A minibinder against a calponin-homology domain

The binder covers a mostly helical surface of a calponin-homology (CH) domain-containing protein from Euteleostomi, where the target's N-terminal helix, a later helix and nearby loops present hydrophobic side chains bordered by polar ones. All structures and binding outcomes here come from computation, and none from experiment.

The target sequence is: MNPEEQTVTWLISLGVLNSPKKNIADPEEFLKTSLKDGVVLCKLMDRLLPGSVQKYCQEPRSEPDCLANIREFLKGCTSLKIEGFEPEDLYTGENFGQILNTLLAVNFATQVGGDDLAVYGCLPDASCVCTRPWKCCT

The 68-residue starting binder is: SREELVKLLQKYGFSRRSAELIVNVARVAKRLGLSERTKERLFDFIRSFAPKSLSNEIVIELMNILLQ

Predicted starting complex, target first:
């Protein structure tokens, strides 16, 4: 599975990105289009680090609104000590490899952070796939 | 070097983009500390991009090279 497909699968599994009704012919273009306004990224960061995104525009209608959302996501990346990307690069679809680097680094860092929370506060049950943002272990 | 590691991974059948991501994630893993859990997670991450024909022994060797 290539990095684009893995990223799409991850975001859909978290519920922050809607699954399309048909196969994705171009996962990179799907991601560029889906992430451009920053809404999915803000939802992602708040899911992974609850309370980390204080305010974002849920229906951005302008480039400044989209860039502001992307910057909110990048503040979360800074708190994870992850190199981010330029907001304009995501908005224009340039340098997308760095966007993917950032997203998969966030995935890796938030999954590995479980060393401090070996249990994740998770009570075992048959269906529990415990990552902290999924709230399966309240 | 980074480019040498990327070319090494490509030699074993990883795409260039996958190889670049793996090198970056290995750097993140070293910053987080190389606990057994971190190494297990890094192995799984590398395996997810590897050709299915690539043996686990080779994947482990590649991981160890990346962590030097």
């Amino acid at each position: 599975m290539n990095p684009e497909e893995q990223t799409v699968t991850w975001l859909i599994s978290l519920g922050v990105l809607n699954s399309p009704k048909k196969n994705i012919a171009d996962p990179e273009e799907f991601l560029k289009t889906s992430l451009k306004d920053g809404v999915v990224l803000c939802k992602l960061m708040d899911r992974l680090l609850p309370g980390s995104v204080q305010k974002y525009c849920q229906e951005p209608r302008s480039e400044p609104d989209c860039l502001a959302n992307i910057r909110e996501f990048l503040k979360g990346c800074t708190s994870l000590k992850i190199e981010g990307f330029e907001p304009e690069d995501l908005y224009t679809g340039e340098n997308f490899g760095q966007i993917l680097n950032t997203l998969l680094a966030v995935n890796f860092a938030t999954q590995v952070g479980g060393d401090d929370l070996a249990v994740y506060g998770c009570l075992p049950d048959a269906s529990c796939v415990c990552t902290r943002p999924w709230k399966c272990c309240t | 070097s980074r480019e040498e590691l990327v070319k090494l991974l490509q030699k074993y059948g990883f795409s260039r983009r996958s190889a670049e991501l793996i090198v970056n994630v290995a750097r993140v893993a070293k910053r987080l500390g190389l606990s057994e859990r971190t190494k297990e997670r890094l192995f799984d991450f590398i395996r997810s991009f590897a050709p299915k024909s690539l043996s686990n022994e080779i994947v482990i060797e590649l991981m160890n090279i990346l962590l030097q």

At the start, the binder's helices 2 and 3 lie across the target's Pro3, Leu104 and Phe108. Each round swaps two binder residues and compares the result with the parent sequence, the best design so far.

Round 1. Ser35 to Ala, in a loop, and Ser48 to Asn, in helix 3, are predicted to weaken binding. Ser35 has no stable contact, while Ser48 hydrogen-bonds to the target's Gln6. The longer Asn may spoil that geometry, but the variant cannot be placed reliably on the target. Both swaps are dropped.

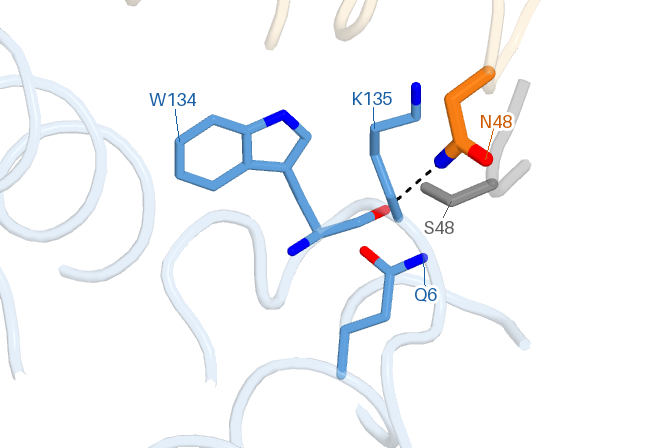
Ser48 to Asn near Gln6, Trp134 and Lys135, with the old side chain gray, the new one orange and target residues blue. The close-ups each come from a single predicted structure, whose polar contacts are dashed; a bond that most other predictions lack is treated as absent in the text.

Round 2. With Leu21 to Phe in helix 2 and Phe45 to Leu in helix 3, the modelled interaction gets weaker. Both original residues touch the target's Leu104, and Leu21 also meets Pro3 and Asn101. A ring may crowd position 21, or Leu may underfill position 45; the new binding mode is too uncertain to tell. The parent stays.

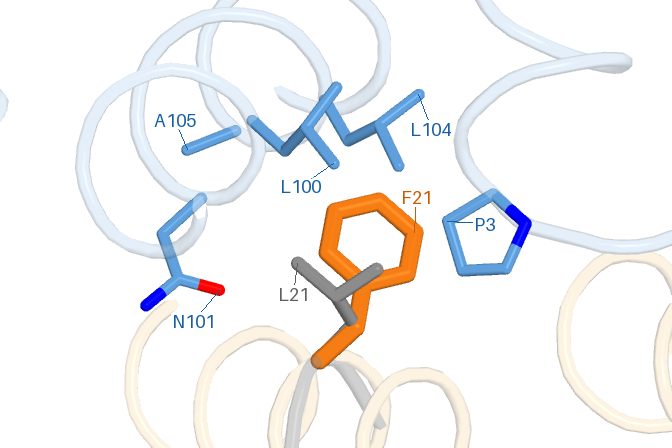
Leu21 to Phe near the target's Pro3, Asn101 and Leu104, with the variant laid onto the earlier pose.

Round 3. Leu32 to Val in helix 2 and Arg41 to Asn in helix 3 weaken predicted binding and are discarded. Both original side chains lie against the target's Phe108 and Val112. Shortening them together plausibly uncovers this hydrophobic patch, although no dependable complex emerges to confirm it.

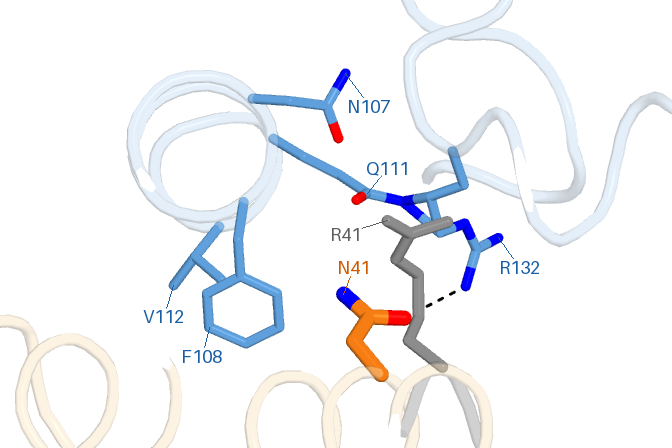
Arg41 to Asn near the target's Phe108, Gln111 and Val112.

Round 4. Arg17 to Asp in helix 2 comes with Arg41 to Lys, and the modelled interaction weakens. Arg17 forms salt bridges with the target's Glu4 and Glu28, which Asp would be expected to repel. Charge reversal is a likelier cause than the conservative Lys swap, though the variant's placement is unresolved. Neither is kept.

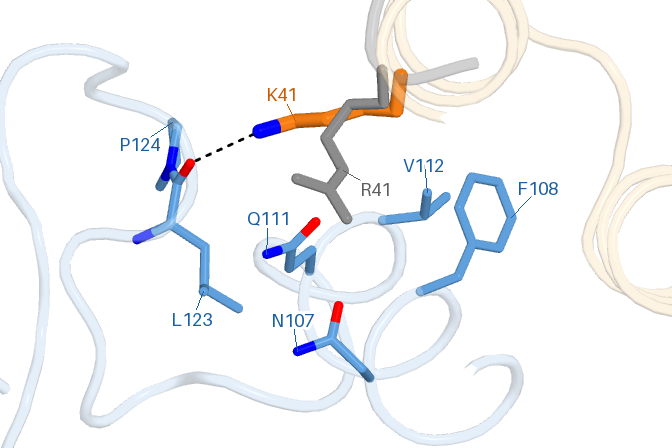
Arg41 to Lys near the target's Asn107, Phe108 and Val112.

Round 5. Arg31 to Lys in helix 2 and Arg41 to Leu leave predicted binding about the same. Lys31 loses the hydrogen bond to the backbone of the target's Lys81. Leu41 still covers Phe108, Gln111 and Val112 and adds Arg132, suggesting that a hydrocarbon side chain can do much of arginine's work here. The parent stands.

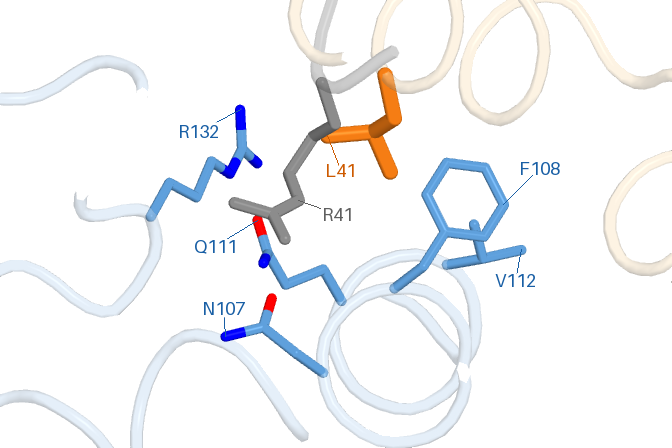
Arg41 to Leu near the target's Phe108, Val112 and Arg132.

Round 6. Leu21 to Val and Val25 to Thr, both in helix 2, make the modelled interaction much stronger. Val21 retains the target's Pro3, Asn101 and Leu104, and its backbone now hydrogen-bonds to Asn101; Thr25 still touches Phe108. The binder's Ser18 gains contact with Pro3, while Asn24 and Ser48 bond to the backbones of the target's Asn101 and Met1, respectively. A smaller residue at 21 may let the helix sit closer, though neither swap is tested alone. This becomes the parent sequence.

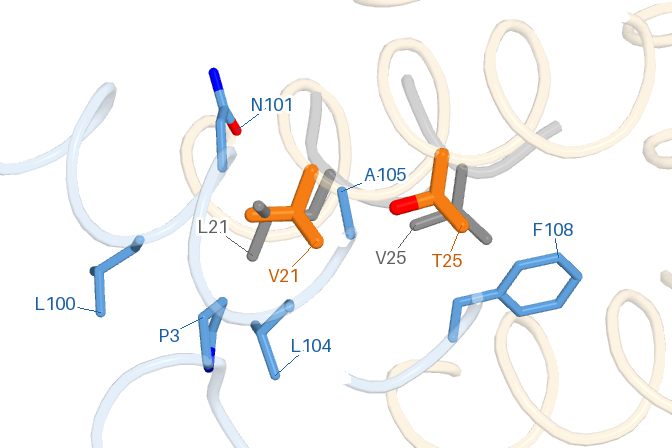
Leu21 to Val and Val25 to Thr near the target's Pro3, Asn101, Leu104 and Phe108.

Round 7. Ser18 to Leu in helix 2 and Ser48 to Tyr are predicted to weaken binding. Tyr48 still bonds to the target's Gln6 and reaches Leu117, but the backbone bond to Met1 disappears. The binder shifts, and its residues 17, 18 and 21 all leave Pro3. Added bulk may pry this end away, and the pair is dropped.

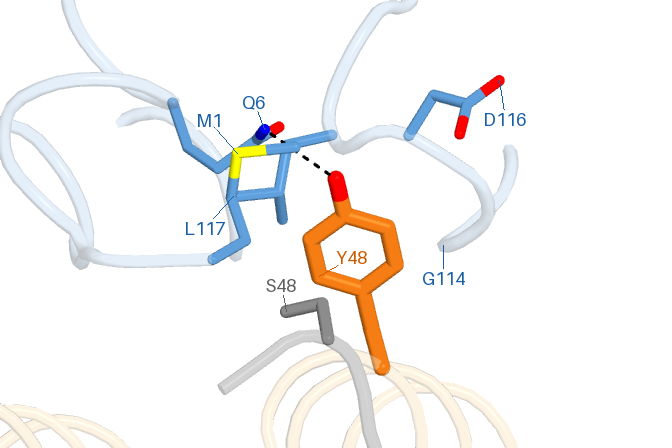
Ser48 to Tyr near the target's Met1, Gln6 and Leu117.

Round 8. After Thr38 to Ile and Leu42 to Phe in helix 3, the modelled interaction gets stronger. Both positions touch the target's Phe108 before and after, and more hydrophobic surface probably suits its ring. Elsewhere, the binder's Arg27 pairs with the target's Glu83, Arg41 hydrogen-bonds to Asn107, and Phe49 reaches Leu104. Both swaps enter the parent sequence.

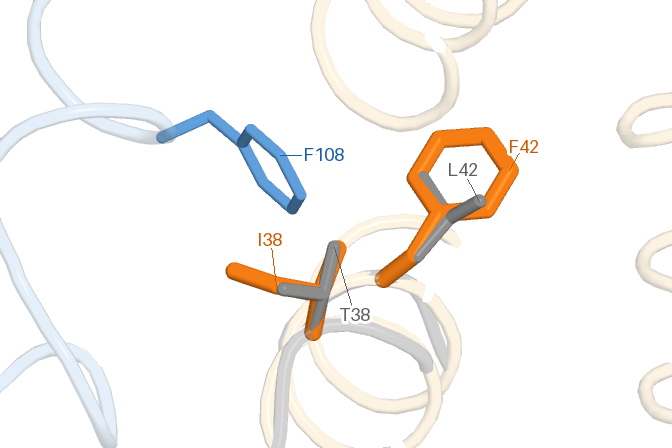
Thr38 to Ile and Leu42 to Phe beside the target's Phe108, with the old binder laid onto the new pose.

Round 9. Glu20 to Asp in helix 2 and Arg37 to Val in helix 3 make little predicted difference. Either acid at 20 only grazes the target's Asn101, and neither residue at 37 holds a lasting contact, so both positions appear peripheral. The parent is retained.

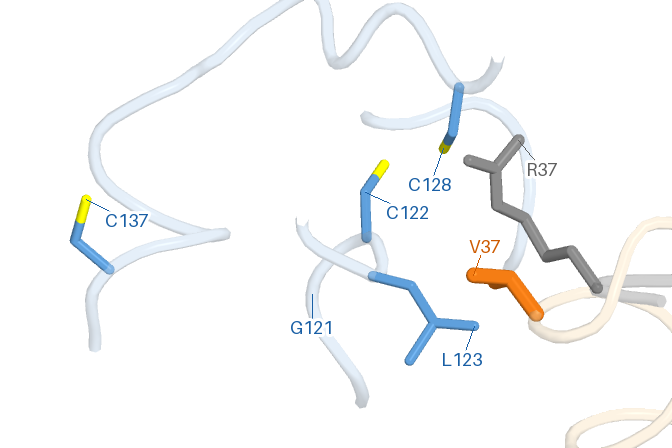
Arg37 to Val with the target's Cys122, Leu123 and Cys128.

Round 10. Arg41 to Tyr and Phe49 to Leu, both in helix 3, are predicted to weaken binding greatly. Tyr41 stays against the target's Phe108 and reaches Arg132, but loses Val112 and arginine's hydrogen bonds to Asn107 and Gln111. Leu49 keeps Asn2 and Pro3 but gives up Gln6 and Leu104. New contacts with the target's Trp134 apparently cannot compensate, and the swaps are discarded.

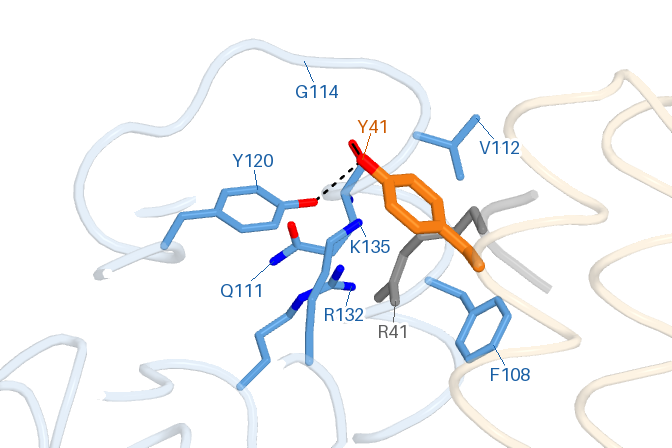
Arg41 to Tyr near the target's Phe108, Gln111 and Arg132.

Round 11. Leu34 to Glu, in a loop, and Asp44 to Tyr, in helix 3, strengthen the modelled interaction. Position 34 has no stable contact either way, whereas Tyr44 meets the target's Pro133, which Asp did not. The binder's Glu36 and Lys39 now touch the target's Trp134, and Glu40 forms a salt bridge with Arg132. Aromatic rings pair well with proline, so Tyr may help extend the interface, though Glu34 could contribute indirectly. Both are carried forward.

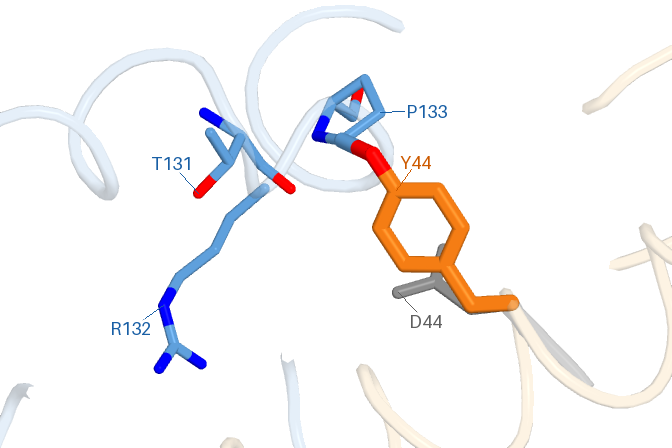
Asp44 to Tyr near the target's Thr131, Arg132 and Pro133.

Round 12. With Ser18 to Thr and Met63 to Leu, the latter in helix 4, predicted binding holds steady. Thr18 keeps the target's Pro3 and Leu63 keeps Trp134, as expected of similar side chains, although the binder's Arg17 and Glu36 lose their respective contacts with these residues. The parent stays.

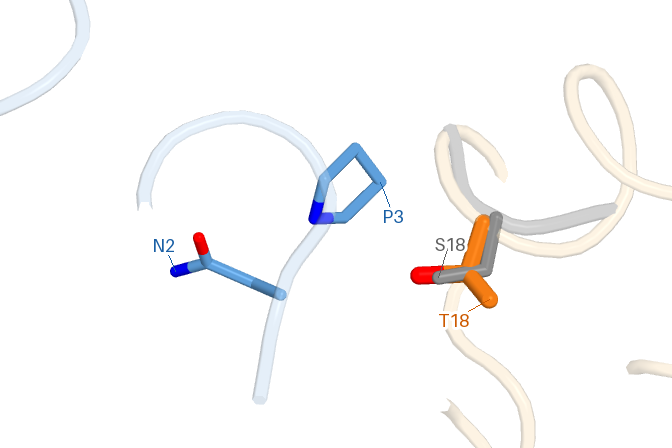
Ser18 to Thr beside the target's Asn2 and Pro3.

Round 13. Phe45 to His and Phe49 to Trp make the modelled interaction far weaker. The more polar His45 keeps the target's Phe108 but loses Leu104. Trp49 retains phenylalanine's partners, adds Asn2 and hydrogen-bonds to Gln6, yet the binder's Ser48 loses its backbone bonds to Met1 and Gln6. The larger ring may displace its neighbour. Neither swap is kept.

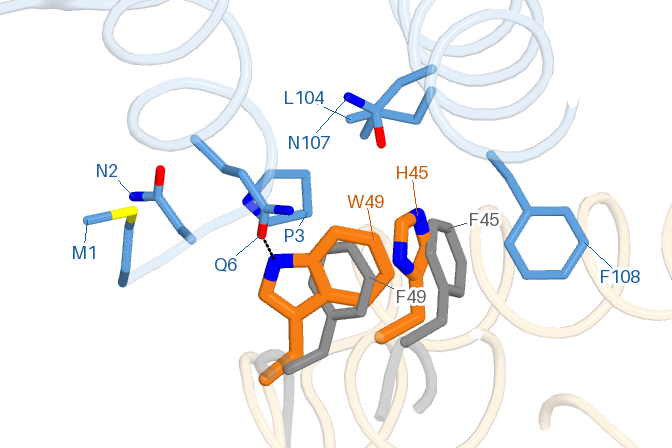
Phe49 to Trp and Phe45 to His near the target's Pro3, Gln6, Leu104 and Phe108.

Round 14. Ser18 to Tyr and Tyr44 to Trp are predicted to weaken binding sharply. The original residues touch the target's Pro3 and Pro133, respectively, and the variant finds no trustworthy placement. Crowding at 18 would fit the earlier results with Leu and Thr, but Trp44 may share the blame. Both are dropped.

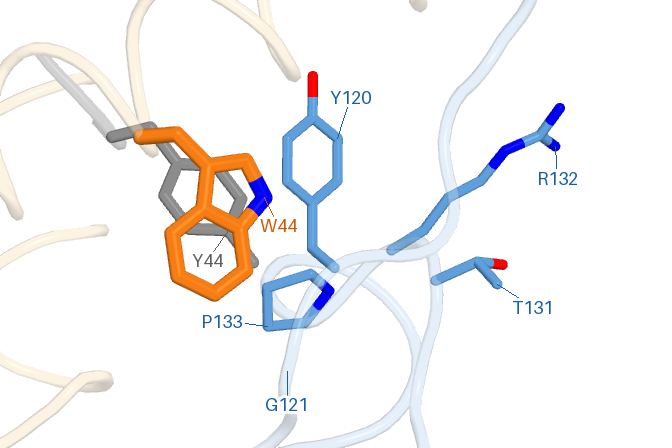
Tyr44 to Trp near the target's Tyr120, Arg132 and Pro133.

Round 15. Under Arg41 to His and Phe49 to Asn, the modelled interaction becomes much weaker, and the parent stands. Arg41 hydrogen-bonds to the target backbone at Asn107, Phe108 and Gln111, while Phe49 covers Pro3, Gln6 and Leu104. Shorter polar residues probably serve neither role, although the variant's own contacts are uncertain.

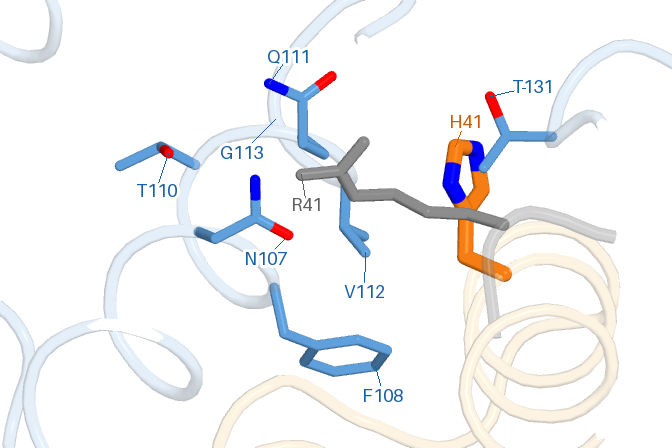
Arg41 to His near the target's Asn107, Phe108 and Gln111.

Round 16. Arg41 to Leu, now paired with Phe49 to Tyr, is predicted to weaken binding. Leu41 touches the target's Phe108, Val112 and Leu117 without arginine's hydrogen bonds. Tyr49 loses Leu104, and the binder's Lys39 and Met63 leave Trp134. Round 5 tolerated Leu41, which points toward the added hydroxyl at 49, though the parent has changed since then. The pair is discarded.

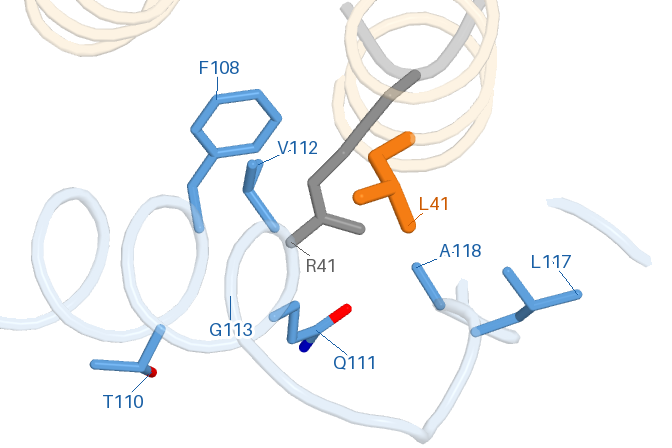
Arg41 to Leu near the target's Phe108, Val112 and Leu117.

Round 17. Ser48 to Asp and Glu57 to Pro, the latter in helix 4, leave the modelled interaction essentially unchanged. Asp48 keeps the backbone bond to the target's Met1 but loses those to Gln6, which therefore seem dispensable. Pro57 gives up only a faint contact with Cys137. The parent is retained.

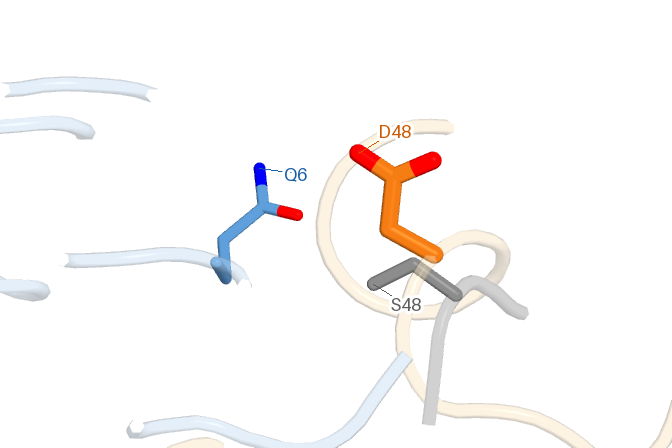
Ser48 to Asp beside the target's Gln6.

Round 18. Arg17 to Tyr and Ala29 to Arg, both in helix 2, greatly weaken predicted binding. Tyr cannot replace the salt bridges to the target's Glu4 and Glu28, and Arg puts a long charged chain where Ala fits against Phe108. Either could explain why the binder has no clear position on the target. Both are dropped.

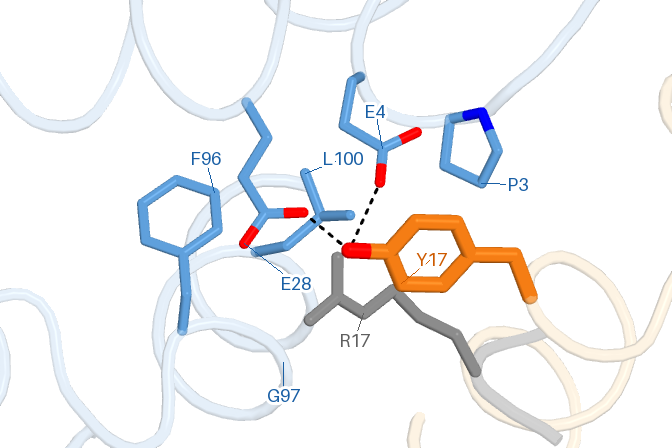
Arg17 to Tyr near the target's Pro3, Glu4, Glu28 and Leu100.

Round 19. Asn24 to Tyr and Arg31 to Phe, both in helix 2, have little effect on predicted binding. Tyr24 trades a hydrogen bond to the backbone of the target's Asn101 for bonds to Gln98 and the Glu83 backbone, and reaches Ala105. Phe31 still touches Lys81 but cannot bond to it. Gains and losses may cancel, and the parent stays.

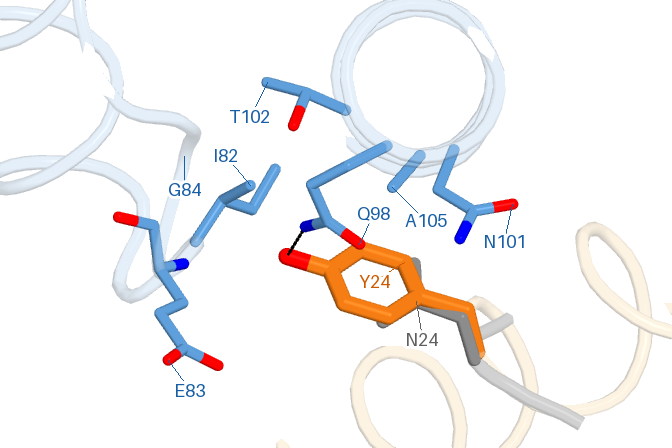
Asn24 to Tyr near the target's Glu83, Gln98, Asn101 and Ala105.

The best design is the parent sequence from round 11, carrying Val21, Thr25, Glu34, Ile38, Phe42 and Tyr44. Its interface is modelled with confidence, and it is predicted to bind far more strongly than the starting binder.

Its sequence is: SREELVKLLQKYGFSRRSAEVIVNTARVAKRLGESERIKERFFYFIRSFAPKSLSNEIVIELMNILLQ

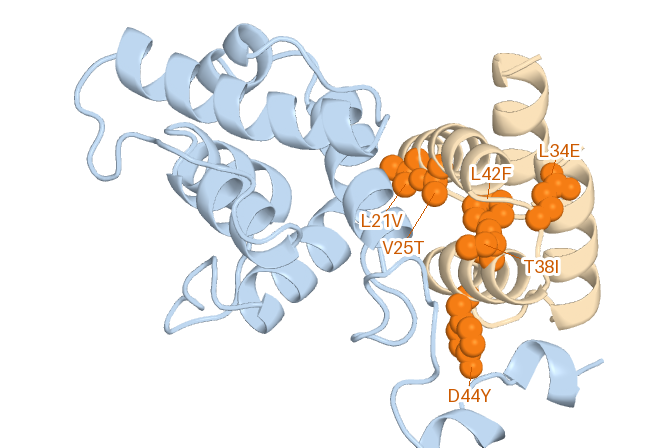
The final complex, with the target pale blue, the binder pale orange and side chains that differ from the start as orange spheres.

Although paired swaps leave individual contributions uncertain, the predictions favor a largely hydrophobic cover for the target's Phe108 and Leu104. The binder builds it from compact residues in helix 2 (Val21, Thr25, Ala29) and larger ones nearby (Leu32, Phe42, Phe45, Phe49), with Ile38 introduced alongside Phe42. Around this core, they favor Arg17 facing the target's Glu4 and Glu28, Ser or Thr at 18 against Pro3, and Ser or Asp at 48 near Met1. Arg41 offers both packing and backbone hydrogen bonds, though Leu is tolerated there in one setting. Tyr44, Glu40 and helix 4 extend the binder onto the target's Pro133, Arg132 and Trp134.

The predictions argue against losing the positive charge at binder position 17, adding bulk at 18, 21 or 29, and replacing Phe45 or Phe49. Binder positions 20, 24, 31, 37 and 57 appear more forgiving.